User: The target is a DUF1934 domain-containing protein from Mycoplasmopsis.

Target sequence: MKIRFTSIQDHKIKNQEPKIVSFEADAEYDLFLDDEDPKQLQYHTYHFKEPSIGESNRIEINSERVNIFTGMSTLTMLKGQKAPNSFVKVDGTQFFLKPFLHEVVIEGNIKKFKYELFGPKDDLIGEFNVSIEELE

Starting nanobody, numbered sequentially along the chain: DVQLVESGGGLVQPGGSLRLSCAASESIFSGFLMAWYRQGPGEQRELVAVIFPRGTAFYADSVKGRFTISRDNAKNMVYLLMSNLRPEDTAVYYCNRAGSEPWGQGTQVTVSS

Modelled complex:
Amino acid sequence: MKIRFTSIQDHKIKNQEPKIVSFEADAEYDLFLDDEDPKQLQYHTYHFKEPSIGESNRIEINSERVNIFTGMSTLTMLKGQKAPNSFVKVDGTQFFLKPFLHEVVIEGNIKKFKYELFGPKDDLIGEFNVSIEELE
Amino acid sequence: DVQLVESGGGLVQPGGSLRLSCAASESIFSGFLMAWYRQGPGEQRELVAVIFPRGTAFYADSVKGRFTISRDNAKNMVYLLMSNLRPEDTAVYYCNRAGSEPWGQGTQVTVSS
Repeated sequence: MKIRFTSIQDHKIKNQEPKIVSFEADAEYDLFLDDEDPKQLQYHTYHFKEPSIGESNRIEINSERVNIFTGMSTLTMLKGQKAPNSFVKVDGTQFFLKPFLHEVVIEGNIKKFKYELFGPKDDLIGEFNVSIEELE
Repeated sequence: DVQLVESGGGLVQPGGSLRLSCAASESIFSGFLMAWYRQGPGEQRELVAVIFPRGTAFYADSVKGRFTISRDNAKNMVYLLMSNLRPEDTAVYYCNRAGSEPWGQGTQVTVSS
């Protein structure tokens, strides 16, 4: 399917506007059930490449969790708390991060989520608003 | 549209200090994770340090406690303060957007008595 991906990236730096990344891509969509999830929630999963650099993105979304996998990062998020085991990977080295998922909206062809990203000392890295719109 | 310029390298004695600078274009710098890499003679380029836009930083084990990465977002500048330098720190140092194109020419650091 075709999607419109939008990420509003706000690093909360004085006198700096949020960065908006938006593009259309061909995505492989699937519903995934983690049988070990006690809530038995299905993920809406999207696998696509960013057109400018060709980097693969996998995003998994349900009402309680969001997972983002890129060539450089693994972010595993749980609504309402700082989640463990997230990292950015640079030259084979993992640097651990703490995402905090605030909001997930699943409305038909639109999936949106908002999260904050923190460093290991609970220092704010940025705030991110992401949307995926299914196009046909 | 390559706009990465490293500077501040030179010859220094073991135990000495140097401060490297990197001037980057806004399109490379703004909102991105920035990094310093180094490449020794006959070696592959290796990561030294990374810094997030708000200043969260991480270091390779080999330089931890000796090197400090910083950034000035208003000037699109990244810095690497190197202290207690060792002969094995001898390399060409590159600043970059976390391993992505483009790469600058780098700045040579030589640690020798």

All structures and binding effects here are computed predictions, untested by experiment.

What do F52W and R54W do together in the binder?

Advisor: They give a large predicted loss. In the parent's CDR2, Phe52 rests against target Val88, Leu97 and Ile125, while Arg54 hydrogen-bonds to the target backbone at His11, Lys12 and Leu124. The double mutant cannot be placed reliably. The tryptophans may be too bulky, but this step cannot separate their effects.

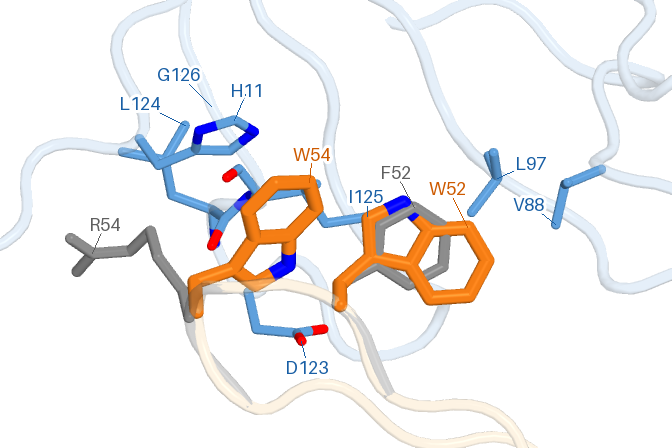
F52W and R54W overlaid on the parent's pose near target His11, Val88, Leu97 and Ile125, with old side chains gray, new ones orange and target residues blue. In every panel, a dashed line is a polar contact in that particular model; only those that persist from model to model count as bonds in the text.

User: What about F32W?

Advisor: Predicted binding is essentially unchanged. Phe32 in CDR1 lies against target Lys19, whereas tryptophan only grazes it. The larger ring finds no new partner, and the starting design stays the parent.

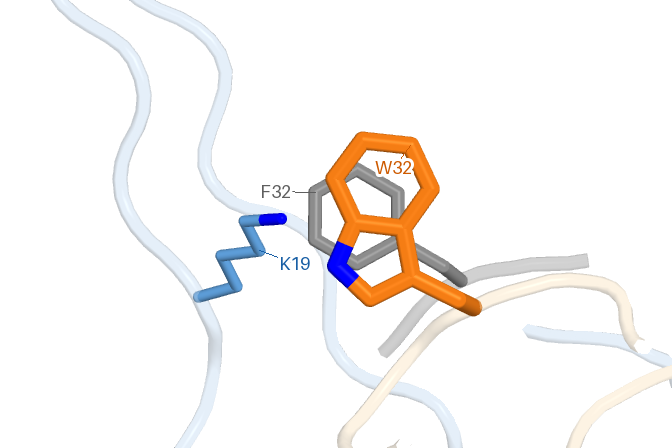
F32W beside target Lys19.

User: How do G31E and F58L fare?

Advisor: The pair is neutral in the prediction. Gly31 in CDR1 has no stable contact, and glutamate just brushes target Gln16 and Lys19. In CDR2, Phe58 meets target Phe95, Leu97 and Pro120; leucine keeps Phe95 and Pro120. Binder Phe52 also loses target Val88, and binder Arg54 loses target Ile125, at no evident net cost.

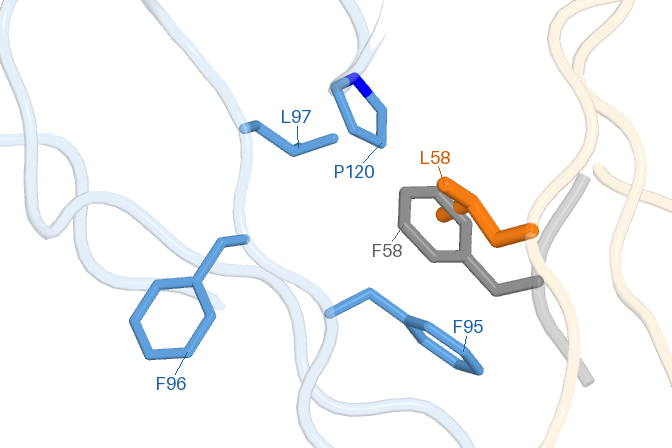
F58L near target Phe95, Leu97 and Pro120.

User: And F58I alone?

Advisor: There is no predicted gain or loss. Isoleucine likewise keeps target Phe95 and Pro120 and gives up Leu97. Neighboring contacts shift: among other changes, binder Phe52 trades target Val88 for Pro120, and the backbone of binder Ala57 hydrogen-bonds to target Lys121. A sizable aliphatic side chain seems able to replace the ring here.

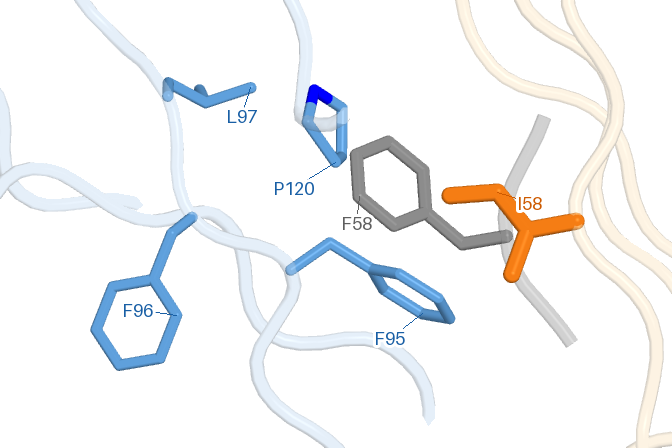
F58I beside target Phe95, Leu97 and Pro120.

User: What does S30A do?

Advisor: It leaves predicted binding about level. Ser30 in CDR1 only skims target Lys19, and alanine makes no lasting contact, so the hydroxyl appears to contribute little.

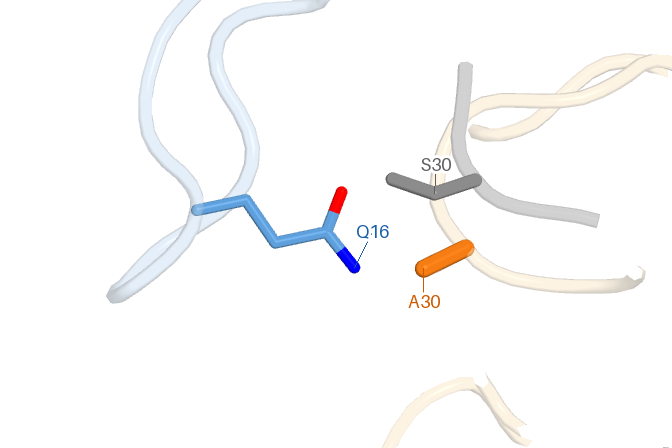
S30A near target Gln16.

User: What happens with R54F and F58G?

Advisor: A large predicted loss follows, with no dependable binding arrangement. Phenylalanine lacks the hydrogen-bond donors that arginine offers the target backbone, and glycine removes the side chain covering target Phe95, Leu97 and Pro120. Either mutation, or both, could be responsible.

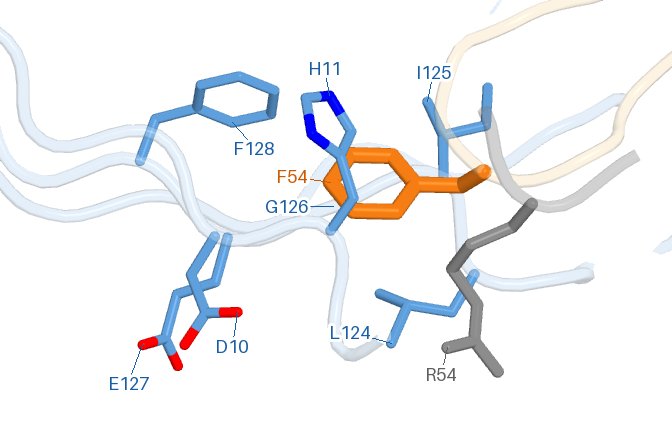
R54F overlaid on the parent's pose near target His11, Leu124 and Ile125.

User: How does L33I fare?

Advisor: It brings a predicted loss. Leu33 in CDR1 only lightly touches target Met72, Val88 and Val90, yet with isoleucine the binder's placement becomes uncertain. Such faint contacts do not explain the result; branching nearer the backbone might disturb the binder's local shape.

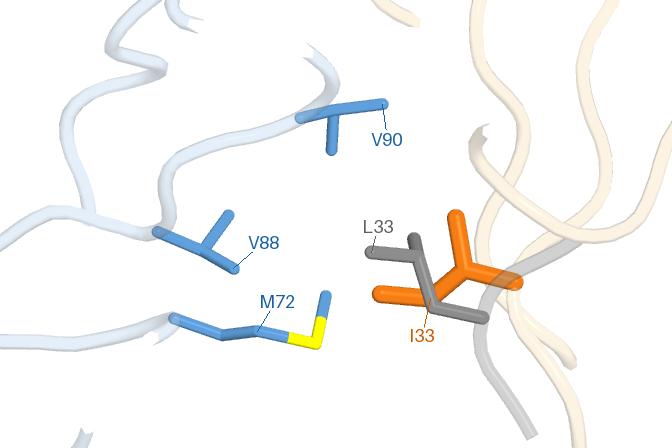
L33I near target Met72, Val88 and Val90.

User: What about Y59P?

Advisor: The prediction hardly moves. Tyr59 in CDR2 makes glancing contact with target Phe95, and proline does the same, suggesting that the interface depends little on this side chain.

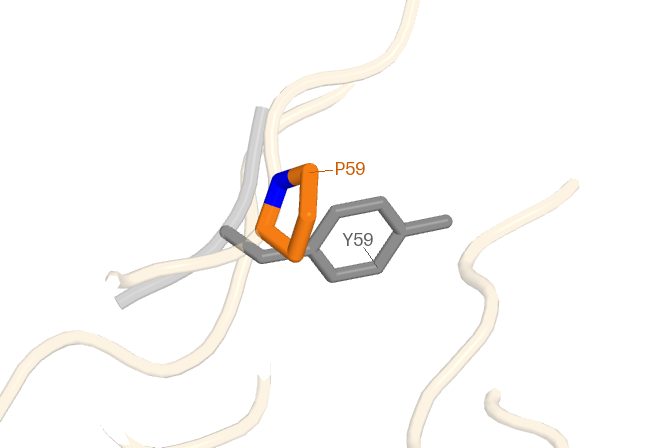
Y59P, with no target residue close enough to draw.

User: And L33R?

Advisor: This is a predicted loss. Leucine's light contact with target Met72, Val88 and Val90 gives way to a complex with no reliable geometry. A charge may suit that nonpolar patch poorly, but isoleucine also loses, so leucine's particular shape may be what matters.

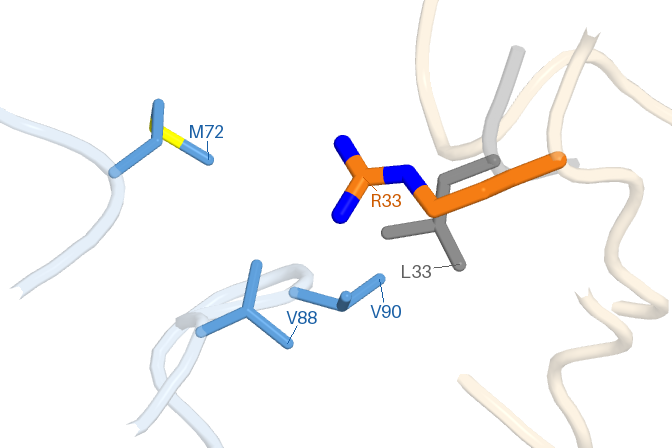
L33R near target Met72, Val88 and Val90.

User: What does F52E do?

Advisor: It causes a large predicted loss. Phe52 covers target Val88, Leu97 and Ile125, whereas the glutamate variant has no trustworthy placement. Burying a carboxylate among hydrophobic side chains would strip away its water without supplying a partner, a likely reason for the loss.

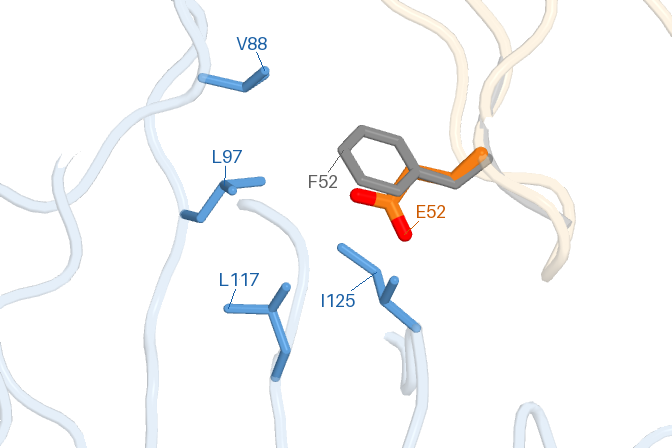
F52E overlaid on the parent's pose near target Val88, Leu97, Leu117 and Ile125.

User: How about S30D with P53A?

Advisor: Together they make no appreciable predicted difference. Aspartate grazes target Lys19 as serine does, and alanine preserves the contact of CDR2's Pro53 with target His11. The backbone of binder Gly31 gains a hydrogen bond to that histidine, and binder Phe32 reaches target Leu117, so added contacts need not mean a gain.

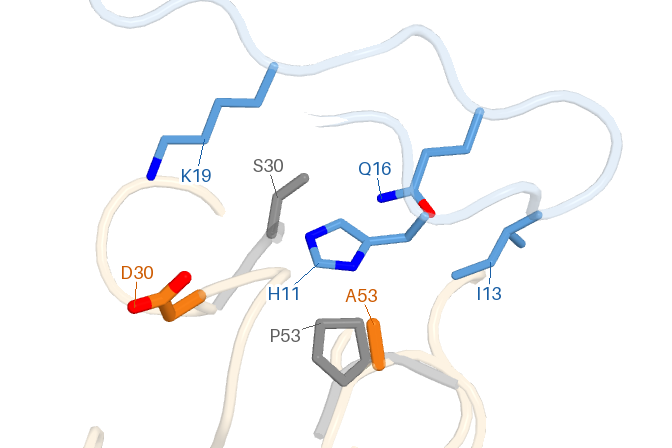
S30D and P53A near target His11, Ile13, Gln16 and Lys19.

User: What happens with F58A?

Advisor: The result is a predicted loss. Without the ring lying on target Phe95, Leu97 and Pro120, the binder has no well-defined position. Since leucine and isoleucine are tolerated, a methyl group is probably too small for this patch.

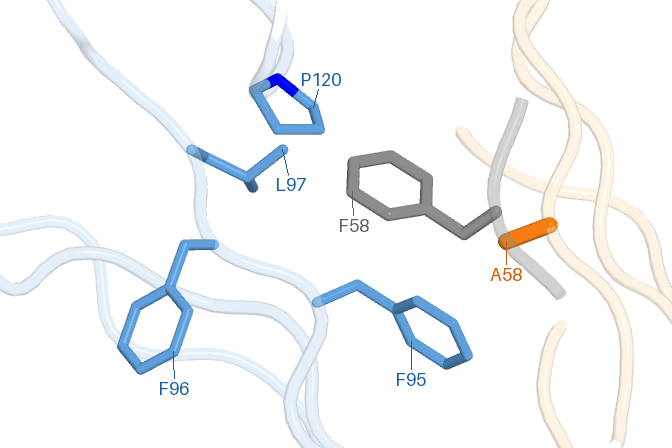
F58A near target Phe95, Leu97 and Pro120.

User: And R54W by itself?

Advisor: It gives a predicted loss. Arginine hydrogen-bonds to the backbone of target His11, Lys12 and Leu124, while the tryptophan variant cannot be positioned with confidence. A rigid ring probably cannot reproduce that flexible, polar reach. The loss is larger when F52W accompanies it, suggesting that mutation carries its own cost.

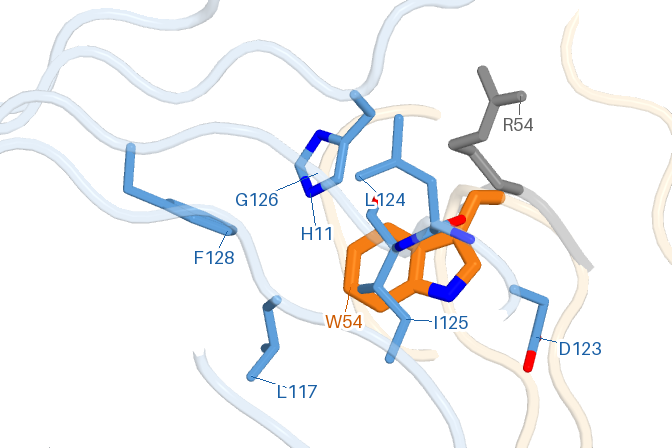
R54W overlaid on the parent's pose near target His11, Leu124 and Ile125.

User: What do S30N and T56V do together?

Advisor: They give a predicted gain, and this variant becomes the parent. Binder Asn30 brushes target Gln16 as well as Lys19. In CDR2, Val56 keeps threonine's contacts with target Asp123 and Ile125 but gives up its hydrogen bond to Asp123. A methyl in place of the hydroxyl may suit nonpolar Ile125, although neither mutation is tested alone, so the credit stays with the pair.

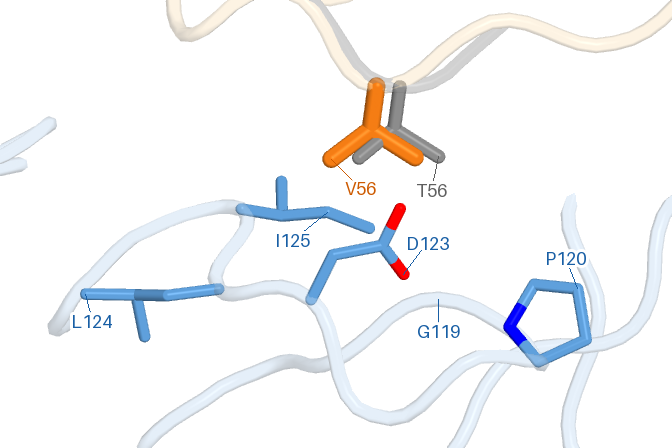
T56V beside target Asp123 and Ile125.

User: What does Y59F do on this parent?

Advisor: Predicted binding holds steady. Either ring barely reaches target Phe95, so the hydroxyl seems dispensable. Binder Asn30 picks up a hydrogen bond to target Gln16, but the mutation is not carried forward.

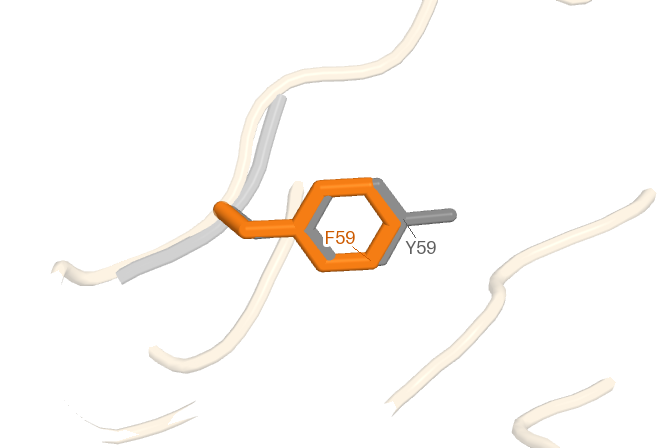
Y59F, with no target residue near enough to show.

User: How does G99N fare?

Advisor: It produces a large predicted gain and joins S30N and T56V in the parent. Gly99 in CDR3 has no persistent target contact. Asparagine hydrogen-bonds to the backbone of target Lys89 and Asp91 and rests against Val90, which binder Ala98 now touches too. An amide can both donate and accept hydrogen bonds, which plausibly anchors CDR3 along this stretch of backbone.

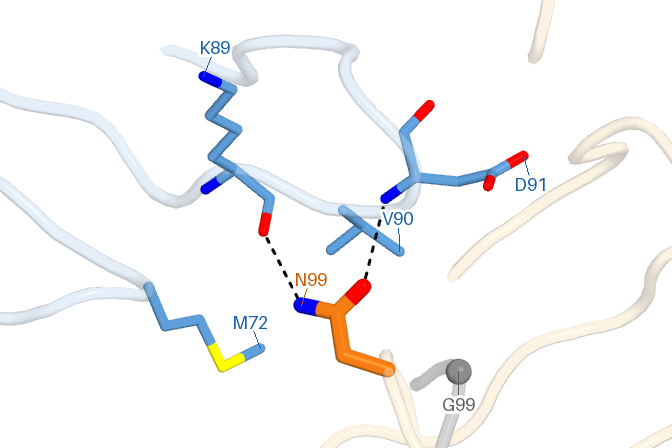
G99N beside target Lys89, Val90 and Asp91.

User: What about P53I?

Advisor: The predicted loss is large, so the parent keeps proline. Isoleucine still meets target His11, and binder Phe32 and Arg54 add contacts, but binder Asn99 loses its hydrogen bonds to target Lys89 and Asp91 and its contact with Val90. Alanine is tolerated alongside S30D in the earlier parent, so the likelier problem is branched bulk shifting the binder and pulling CDR3 away.

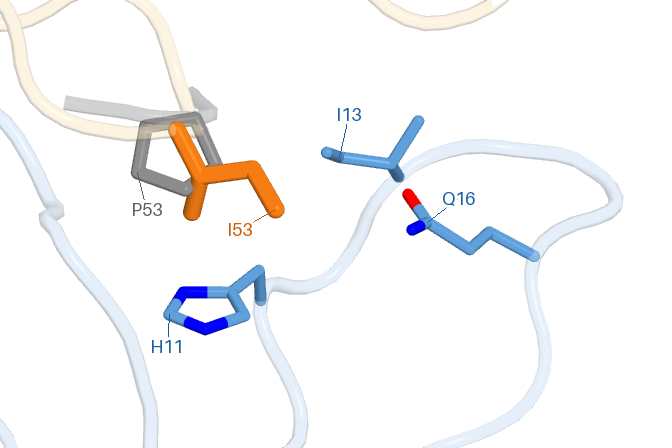
P53I near target His11, Ile13 and Gln16.

User: And N30Q?

Advisor: No real change is predicted, and the parent stands. Asparagine skims target Gln16 and Lys19, while the longer glutamine hydrogen-bonds to Gln16. At the rim of the interface, such a bond may do little more than replace one with water.

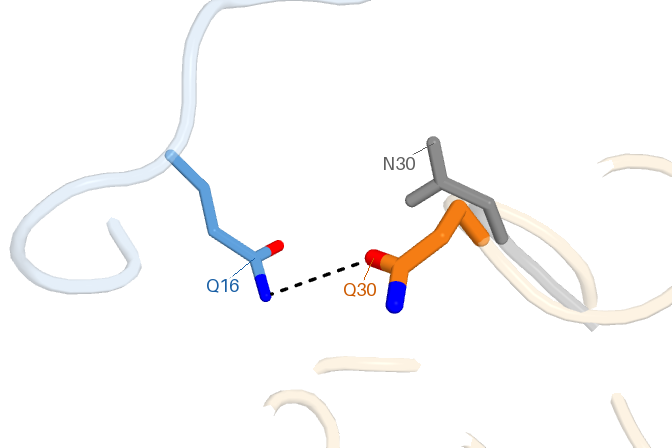
N30Q beside target Gln16.

User: Which design comes out best overall?

Advisor: The one carrying S30N, T56V and G99N. It shows a large predicted gain over the start, with moderate confidence in the modeled interface.

Its sequence: DVQLVESGGGLVQPGGSLRLSCAASESIFNGFLMAWYRQGPGEQRELVAVIFPRGVAFYADSVKGRFTISRDNAKNMVYLLMSNLRPEDTAVYYCNRANSEPWGQGTQVTVSS

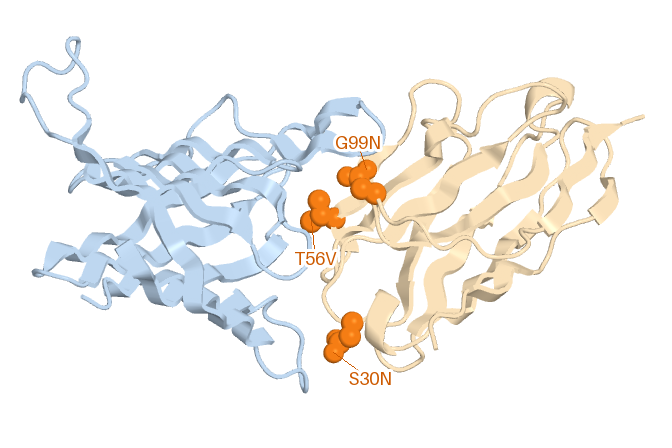
The whole final complex, with the target pale blue, the binder pale orange and the side chains changed by S30N, T56V and G99N as orange spheres.

User: What does this target want from a binder?

Advisor: The predictions favor a hydrophobic center flanked by hydrogen bonds to the target's backbone. Binder Phe52 covers target Val88, Leu97 and Ile125, and binder position 58 needs a substantial nonpolar side chain, aromatic or aliphatic, against target Phe95 and Pro120. The binder's framework residues Leu47 and Val50 meet target Val90 and Phe95, and its Tyr37 meets target Asp91, though no step tests them.

On the flanks, the predictions favor binder Arg54, bonding to the backbone of target His11 and Lys12, and binder Asn99, bonding to that of target Lys89 and Asp91. Asn99 supplies the only gain traced to a single mutation. Binder Val56, against target Asp123 and Ile125, is favored in combination with binder Asn30.

In the binder, they argue against glutamate at 52, aromatic rings at 54, very small residues at 58, branched bulk at 53, and isoleucine or arginine in place of Leu33. Positions 30, 31, 32 and 59 tolerate the replacements tried, but none shows a predicted gain on its own.